# Nanobody swaps against a cupin type-2 domain-containing protein

The target was a cupin type-2 domain-containing protein.

Target sequence: MKQSLHEIPSTPLQAGEGASMQMLISSQTAPHFAMRKFVIKKEGFMPFHTNTVEHEQYVLKGKARVRMGDESFIAQKDDILFIPAGVAHSYHVIGDEDYEFLCLVPNQEDTIAMVKTGGQGCGC

Starting nanobody, numbered sequentially along the chain: QLQLVESGGGLVQAGGSMRLSCAASRNFIIQYMGWHRQAPGKQRELVAKIFGGRITYADSVKGRFTISRDNTKNTVYLQMNSLKVEDTAVYYCAAKIDVMIGPYWGQGTQVTVSS

The two are predicted to dock like this:
């Protein structure tokens, strides 16, 4: 089955700033993996969060500062990212272009949790 | 913008059957589809959902209701058998394009089960 990207609607994410997603291949078609395309506009971000599924990503365009667990790095065009399940991650776009990437996830139920920054949990 | 349109509700006698349909806007690819219901004065509750071949039912409807999905019509169905008076509620279609996008809701369709 073939589709062109321009035939697929882009939908804003409910978190971050300037982030949107196109669902390219879903569980309707593929039994094991979903393929999604994300765009984060220049100066936009996706906040620090965890997922209960792993992510495989290929960067198509632009640059972003990525936090992944305890590490931070710059991701750019033709970089490949693997984010293990449960590892917190965030994206902050840098430079003059939108940040665009493909993201593959297993077709299983995912739970997102936002990660607090700047403080430890209550010890009470 | 994703829109969901429910149909198939109405009045039915206890012990009877009814089939609900929910059509989603064309050209959206949707990961989660399902049905919720809200009886007067109660909270909206999950009835059934489909994700990637996995189906989940509320205990109160297990064995009586069947959820199914026709991807070619972007439509989800709820077959309701052995209906009880306590199944009386407004039934809402729900959809999530992905974990970070949704839920989207239909306007609801009334199901009334008479004794």
């Amino acid at each position: 089955m073939k589709q062109s990207l321009h035939e697929i609607p882009s939908t804003p994410l409910q978190a971050g700033e300037g982030a949107s997603m196109q669902m390219l291949i879903s569980s309707q078609t593929a039994p094991h993996f979903a393929m999604r395309k994300f765009v984060i506009k220049k100066e936009g971000f996706m906040p620090f969060h965890t997922n209960t599924v792993e992510h495989e990503q290929y960067v198509l365009k632009g640059k972003a500062r990525v936090r992944m667990g305890d590490e931070s790095f710059i991701a750019q065009k033709d970089d490949i990212l693997f984010i293990p399940a449960g590892v917190a991650h965030s994206y902050h776009v840098i430079g003059d272009e939108d940040y665009e990437f493909l993201c593959l996830v297993p077709n299983q139920e995912d739970t997102i949790a936002m990660v607090k920054t700047g403080g430890q949990g209550c010890g009470c | 913008q994703l829109q969901l349109v429910e149909s198939g509700g109405g009045l039915v006698q206890a012990g009877g059957s009814m089939r609900l349909s929910c059509a989603a806007s064309r050209n959206f690819i949707i990961q989660y589809m399902g049905w919720h219901r809200q009886a007067p004065g109660k909270q909206r509750e999950l009835v059934a959902k489909i994700f990637g071949g996995r189906i989940t039912y509320a205990d109160s409807v297990k064995g009586r209701f069947t959820i199914s999905r026709d991807n070619t019509k972007n439509t989800v169905y709820l077959q309701m058998n052995s209906l009880k008076v306590e199944d009386t509620a407004v039934y809402y279609c729900a959809a999530k394009i992905d974990v970070m996008i949704g839920p989207y809701w239909g306007q609801g369709t009334q199901v009334t089960v008479s004794s």

All structures and binding effects described here were computed, not measured.

## 1. Asp98 to Lys

On a quick pass, Asp98 to Lys seemed to hurt predicted binding. The CDR3 aspartate had formed a salt bridge with target Arg36 while resting against Met21 and Met23. With lysine, the nanobody could not be placed reliably, probably because an attractive charge pair had become a repulsive one. The starting design remained the baseline.

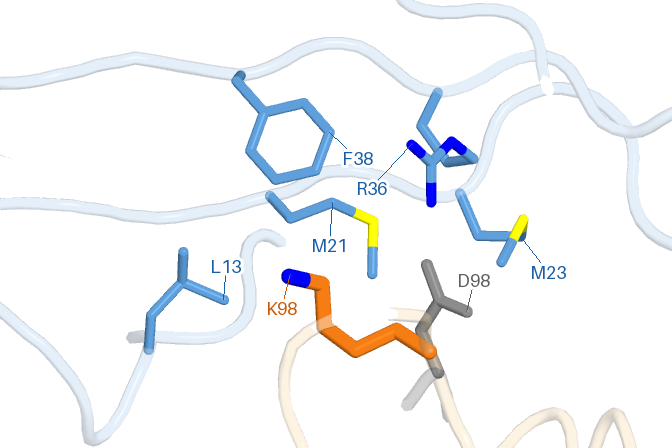
Asp98 to Lys, with the old side chain gray, the new one orange, and target residues including Met21, Met23 and Arg36 blue. Dashes in these pictures mark polar contacts in a single prediction; only those that persist from model to model count as bonds in the text.

## 2. Lys49 to Asn

If Lys49 was swapped to Asn, binding was expected to be comparable. This CDR2 position gave up its salt bridge to target Glu109, and CDR1 lost contacts with target Pro9 and Asn107. Binder Tyr32, however, gained a hydrogen bond to the backbone of target Asp110, which may have compensated. The baseline kept lysine.

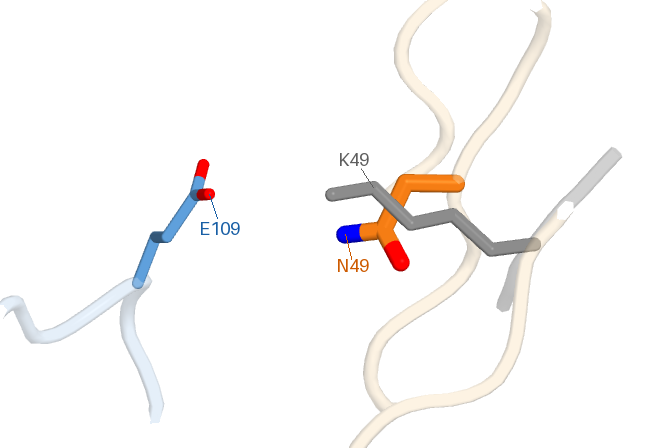
Lys49 to Asn beside target Glu109.

## 3. Tyr104 to Leu

For the Tyr104 to Leu candidate, the computed verdict was an impaired binder. The CDR3 tyrosine had only grazed target Thr11, yet leucine left the binding pose uncertain. So marginal a contact did not explain the loss. Tyrosine stayed.

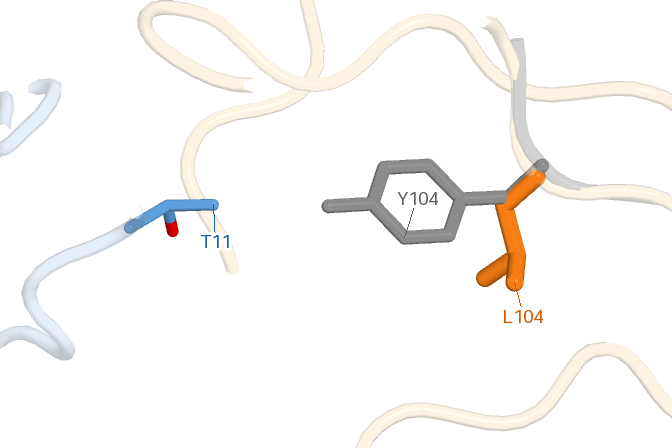
Tyr104 to Leu, laid onto the earlier design's pose near target Thr11.

## 4. Gln31 to Val

According to the structural model, Gln31 to Val decreased binding. This CDR1 glutamine had lain against target Met23 and Ser26 and hydrogen-bonded to Asn107 and to both the side chain and backbone of Ser27. The valine candidate had no dependable pose and was dropped. Presumably a short, nonpolar side chain could not sustain that network.

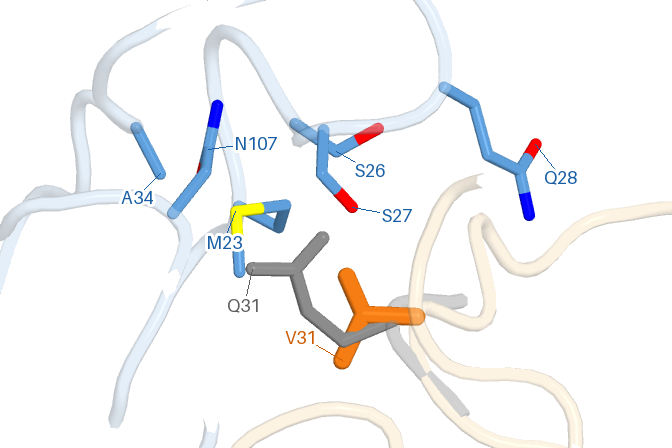
Gln31 to Val among target Met23, Ser26, Ser27 and Asn107.

## 5. Ile29 to Phe

As I read the prediction, Ile29 to Phe was a large gain for binding. In CDR1, isoleucine had touched target Met23 and Ser26, whereas phenylalanine met Gln3, Ile8, Met23 and Leu24. The backbones of binder Ile30 and Gln31 gained hydrogen bonds to target Ser26 and Ser27, respectively, and binder Phe51 picked up contact with that same Ser27.

Replacing the β-branched isoleucine may have let the loop settle better, so the benefit need not have come from the ring itself. This candidate became the baseline.

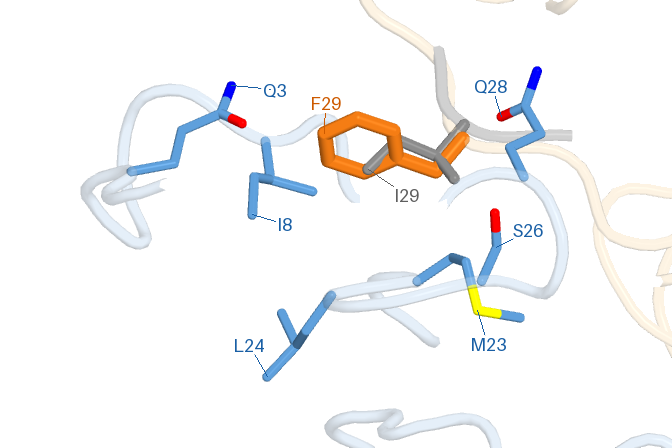
Ile29 to Phe with target Gln3, Ile8, Met23, Leu24 and Ser26.

## 6. Gly52 to Gln

On Gly52 to Gln, the computed call was far worse. The backbone of this CDR2 glycine had hydrogen-bonded to target Ser27, and glutamine yielded no convincing complex. I suspect the site had little room for a side chain, or needed backbone angles that favor glycine. The swap was discarded.

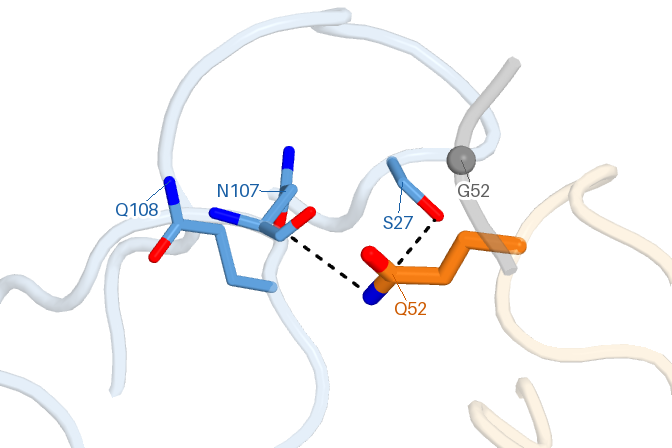
Gly52 to Gln near target Ser27, Asn107 and Gln108.

## 7. Gly102 to Ser

At first look, Gly102 to Ser seemed to help modelled binding. In the baseline this CDR3 glycine only brushed target Gln14, while serine hydrogen-bonded to it. A small polar residue plausibly suited the neighboring amide without crowding it. Ser102 joined Phe29 in the baseline.

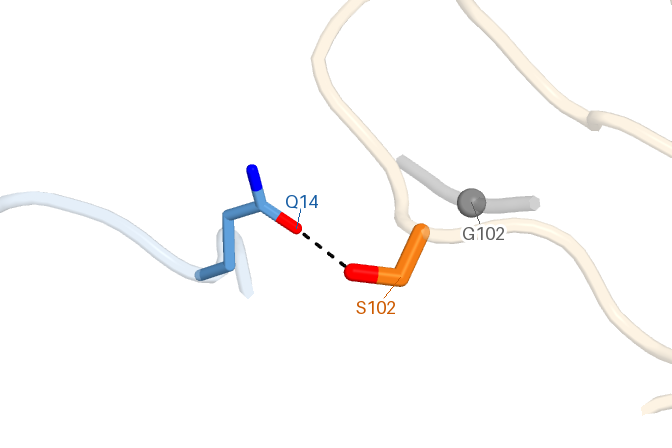
Gly102 to Ser beside target Gln14.

## 8. Gly52 to Phe

With Gly52 swapped to Phe, binding was expected to be much poorer. The ring lay against target Ser27, Asn107, Gln108 and Glu109, but glycine's backbone hydrogen bond to Ser27 disappeared. Elsewhere the binder gained packing with target Ser26 and His49, while CDR1 lost contact with target Pro9 and Ile8 and a hydrogen bond to Ser26. Added bulk apparently disturbed how the loops sat, and the baseline kept glycine.

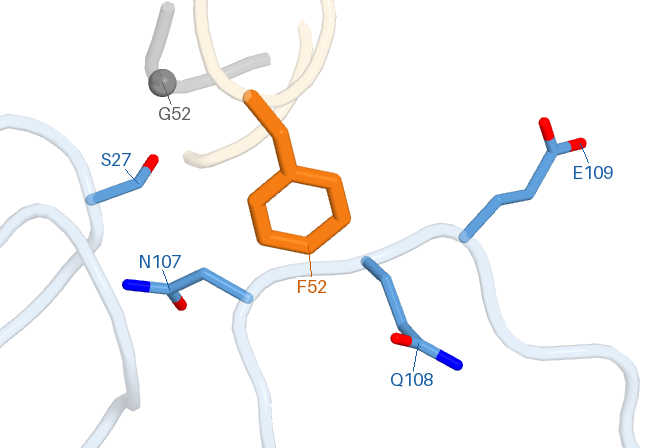
Gly52 to Phe with target Ser27, Asn107, Gln108 and Glu109.

## 9. Thr56 to Asn

The predicted verdict on Thr56 to Asn was an equivalent binder. Neither residue made lasting contact with the target from this CDR2 position, which probably explained the indifference. The baseline was unchanged.

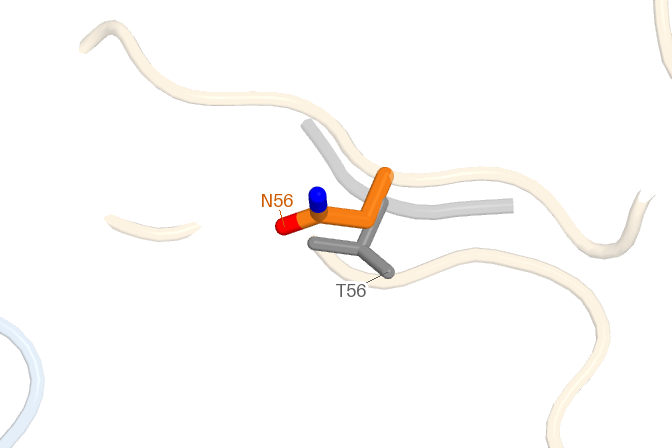
Thr56 to Asn, with no target residue close enough to draw.

## 10. Phe28 to Tyr

In the model, Phe28 to Tyr left binding essentially unaffected. Both CDR1 rings rested on target Pro9, a common pairing of aromatic and proline rings, and the hydroxyl appeared to add little. Phe28 was retained.

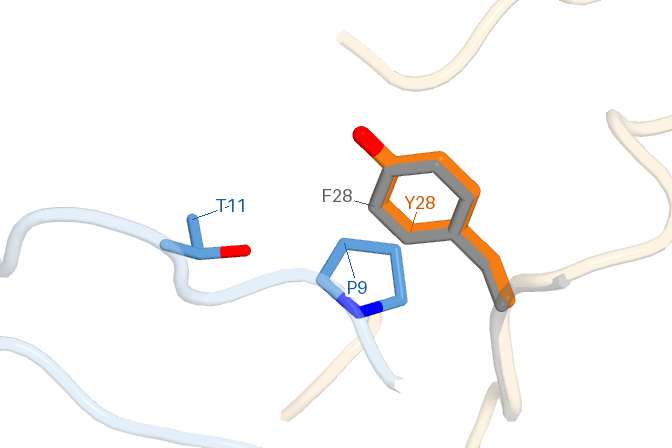
Phe28 to Tyr near target Pro9 and Thr11.

## 11. Gln31 to Asn

The way I saw it, Gln31 to Asn was a loss for predicted binding. Asparagine preserved the hydrogen bonds with target Ser27, but lost the one to Asn107 and the packing against Met23 and Ser26. Binder Met100 also parted from target Met46. Taken with valine, this suggested that the position needed glutamine's reach as well as its amide. Gln31 stayed.

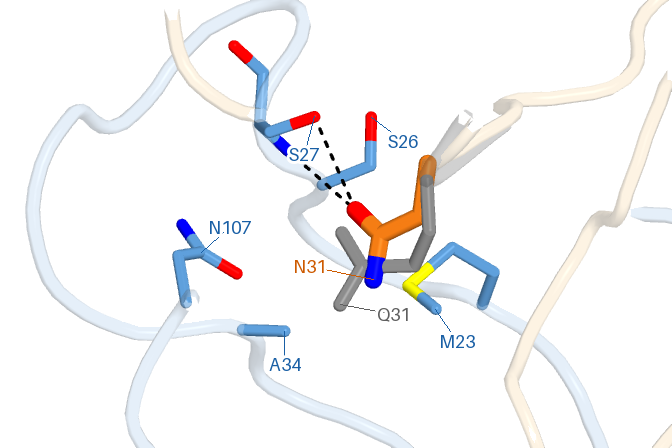
Gln31 to Asn among target Met23, Ser26, Ser27 and Asn107.

## 12. Phe29 to Arg

For Phe29 to Arg, the modelled call was no real difference. Arginine kept contact with target Met23, hydrogen-bonded to Gln3 and let go of Ile8. An aromatic ring therefore seemed dispensable here, though the baseline retained it.

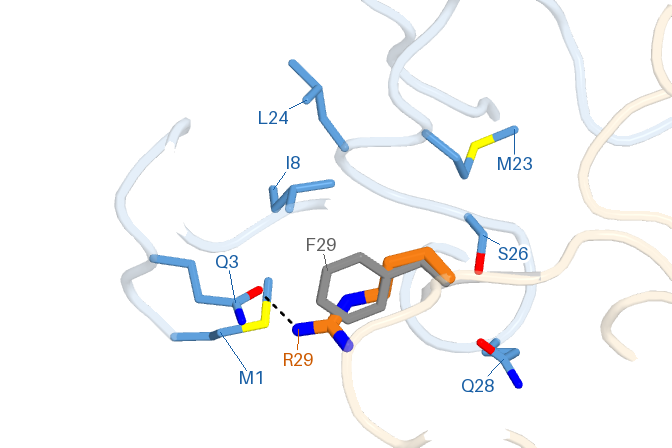
Phe29 to Arg with target Gln3, Ile8 and Met23.

## 13. Phe51 to Leu

A quick look at Phe51 to Leu suggested severe harm to predicted binding. The CDR2 ring had covered target Ser27, Asn107 and Gln108, and leucine reached only the latter two. Binder Asn27 also lost target Pro9, and binder Asp98 lost target Met23. The broad ring may have steadied the interface by spanning two target loops. It stayed in the baseline.

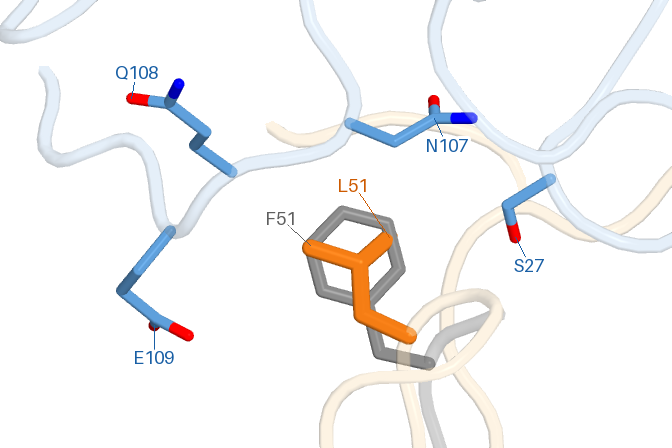
Phe51 to Leu beside target Ser27, Asn107, Gln108 and Glu109.

## 14. Phe51 to Thr

If Phe51 was changed to Thr, binding was predicted to be far poorer. No trustworthy pose emerged, so the new contacts could not be read. Smaller still than leucine, threonine presumably could not bridge target Ser27, Asn107 and Gln108 either. The candidate was set aside.

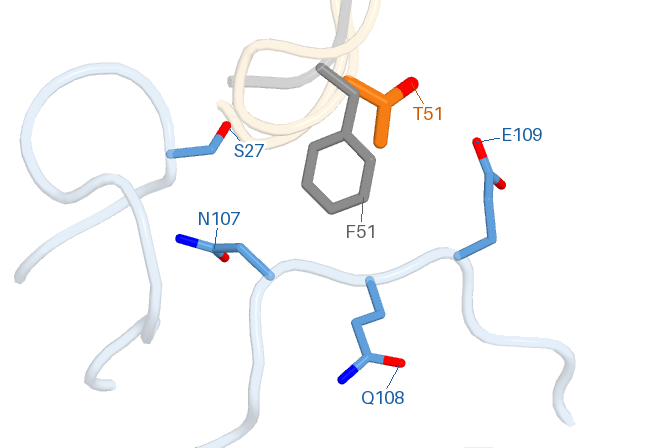
Phe51 to Thr, laid onto the earlier design's pose near target Ser27, Asn107, Gln108 and Glu109.

## 15. Asp98 to Met

Asp98 to Met drew the computed verdict of a badly impaired binder. Aspartate had nestled against target Met21, Met23 and Arg36, pairing with the arginine's charge, while methionine left the complex poorly defined. Since neutral and positive replacements had both fared worse, I inferred that the negative charge mattered despite the greasy neighbors. Asp98 was kept.

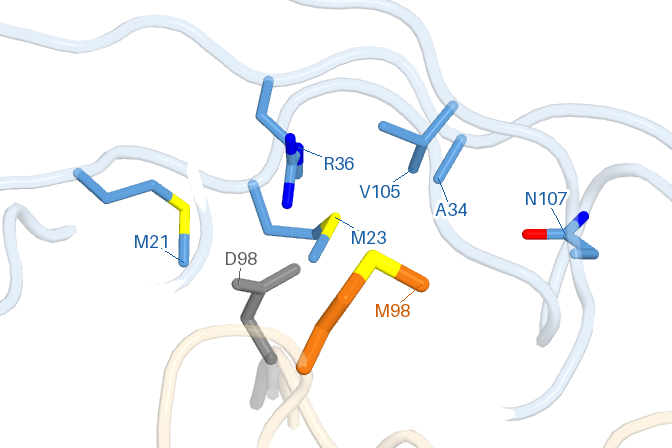
Asp98 to Met among target Met21, Met23 and Arg36.

## 16. Tyr32 to Lys

According to the model, Tyr32 to Lys increased binding. The CDR1 tyrosine had merely skimmed target Glu109 and Asp110, whereas lysine formed a salt bridge with Glu109. A flexible, positive side chain at this acidic loop apparently outweighed the lost contact between binder Met100 and target Met46. Lys32 entered the baseline.

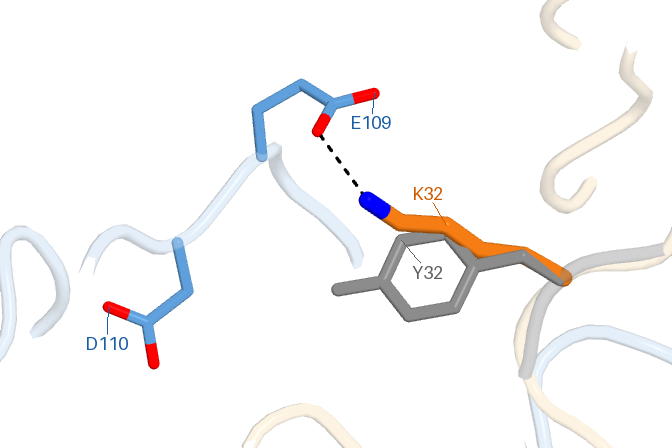
Tyr32 to Lys beside target Glu109 and Asp110.

## 17. Phe29 to Pro

To my eye, Phe29 to Pro was a non-event for predicted binding. Proline held on to target Met23 but gave up Gln3 and Ile8. With arginine and proline each matching phenylalanine, the earlier gain looked more like relief from isoleucine than a reward for extra packing, although the contacts did not establish why. The baseline kept Phe29.

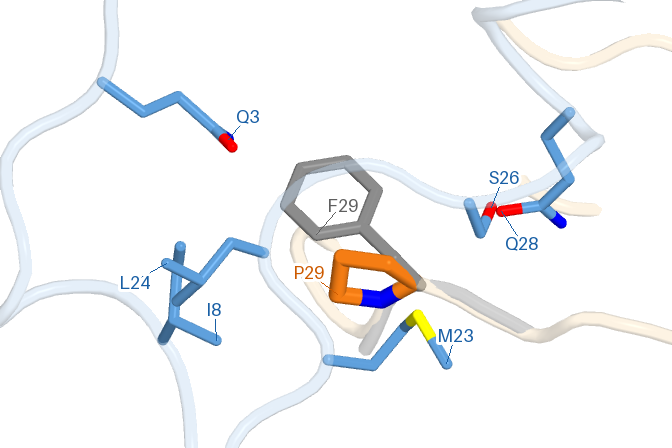
Phe29 to Pro with target Gln3, Ile8 and Met23.

## 18. Ile101 to Ser

On Ile101 to Ser, the predicted call was worse. The CDR3 isoleucine had fitted against target Thr11, Leu13 and Met21, while serine made only glancing contact with Thr11, Pro12 and Gln14. A new hydrogen bond between the backbones of binder Met100 and target Gln14 seemingly could not repay the lost hydrophobic packing. The swap was not adopted.

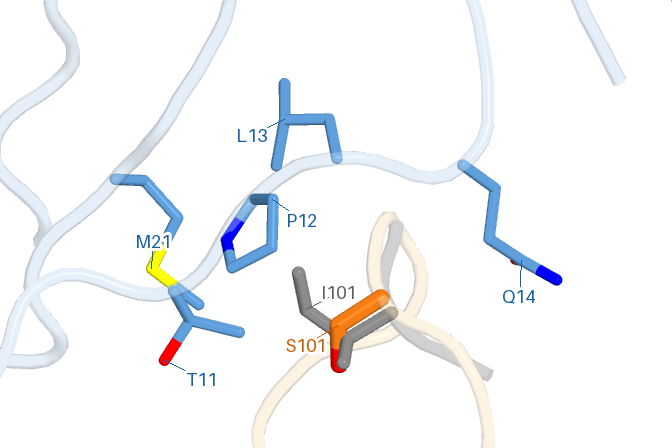
Ile101 to Ser among target Thr11, Pro12, Leu13, Gln14 and Met21.

## The final design and what the target favored

The best design was candidate 16, which combined Ile29 to Phe, Gly102 to Ser and Tyr32 to Lys. It was predicted to bind far better than the start, with a confidently modelled interface.

Final sequence: QLQLVESGGGLVQAGGSMRLSCAASRNFFIQKMGWHRQAPGKQRELVAKIFGGRITYADSVKGRFTISRDNTKNTVYLQMNSLKVEDTAVYYCAAKIDVMISPYWGQGTQVTVSS

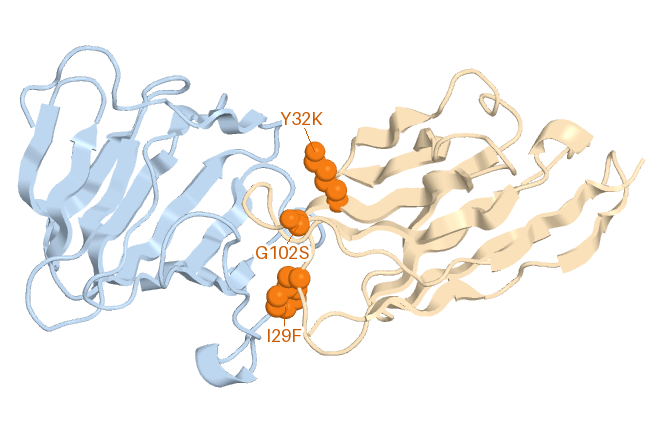
The final complex, with the target pale blue, the binder pale orange and the changed side chains Phe29, Lys32 and Ser102 as orange spheres.

The predictions favored a binder that engaged the target loops around Ser27 and Asn107 with a long amide at position 31, an aromatic ring at 51 and glycine at 52. In CDR3, they favored an acid at 98 facing target Arg36, a hydrophobic side chain at 101 against target Leu13 and Met21, and a small hydrogen-bonding residue at 102 for target Gln14. A positive charge at binder position 32 suited target Glu109.

Binder position 29 did comparably with Phe, Arg or Pro and less well with Ile, while positions 28, 49 and 56 tolerated the single swap tried at each. The predictions argued against adding bulk at 52, shrinking 31, 51 or 101, removing the negative charge at 98 and, for reasons the contacts left unclear, putting leucine in place of Tyr104.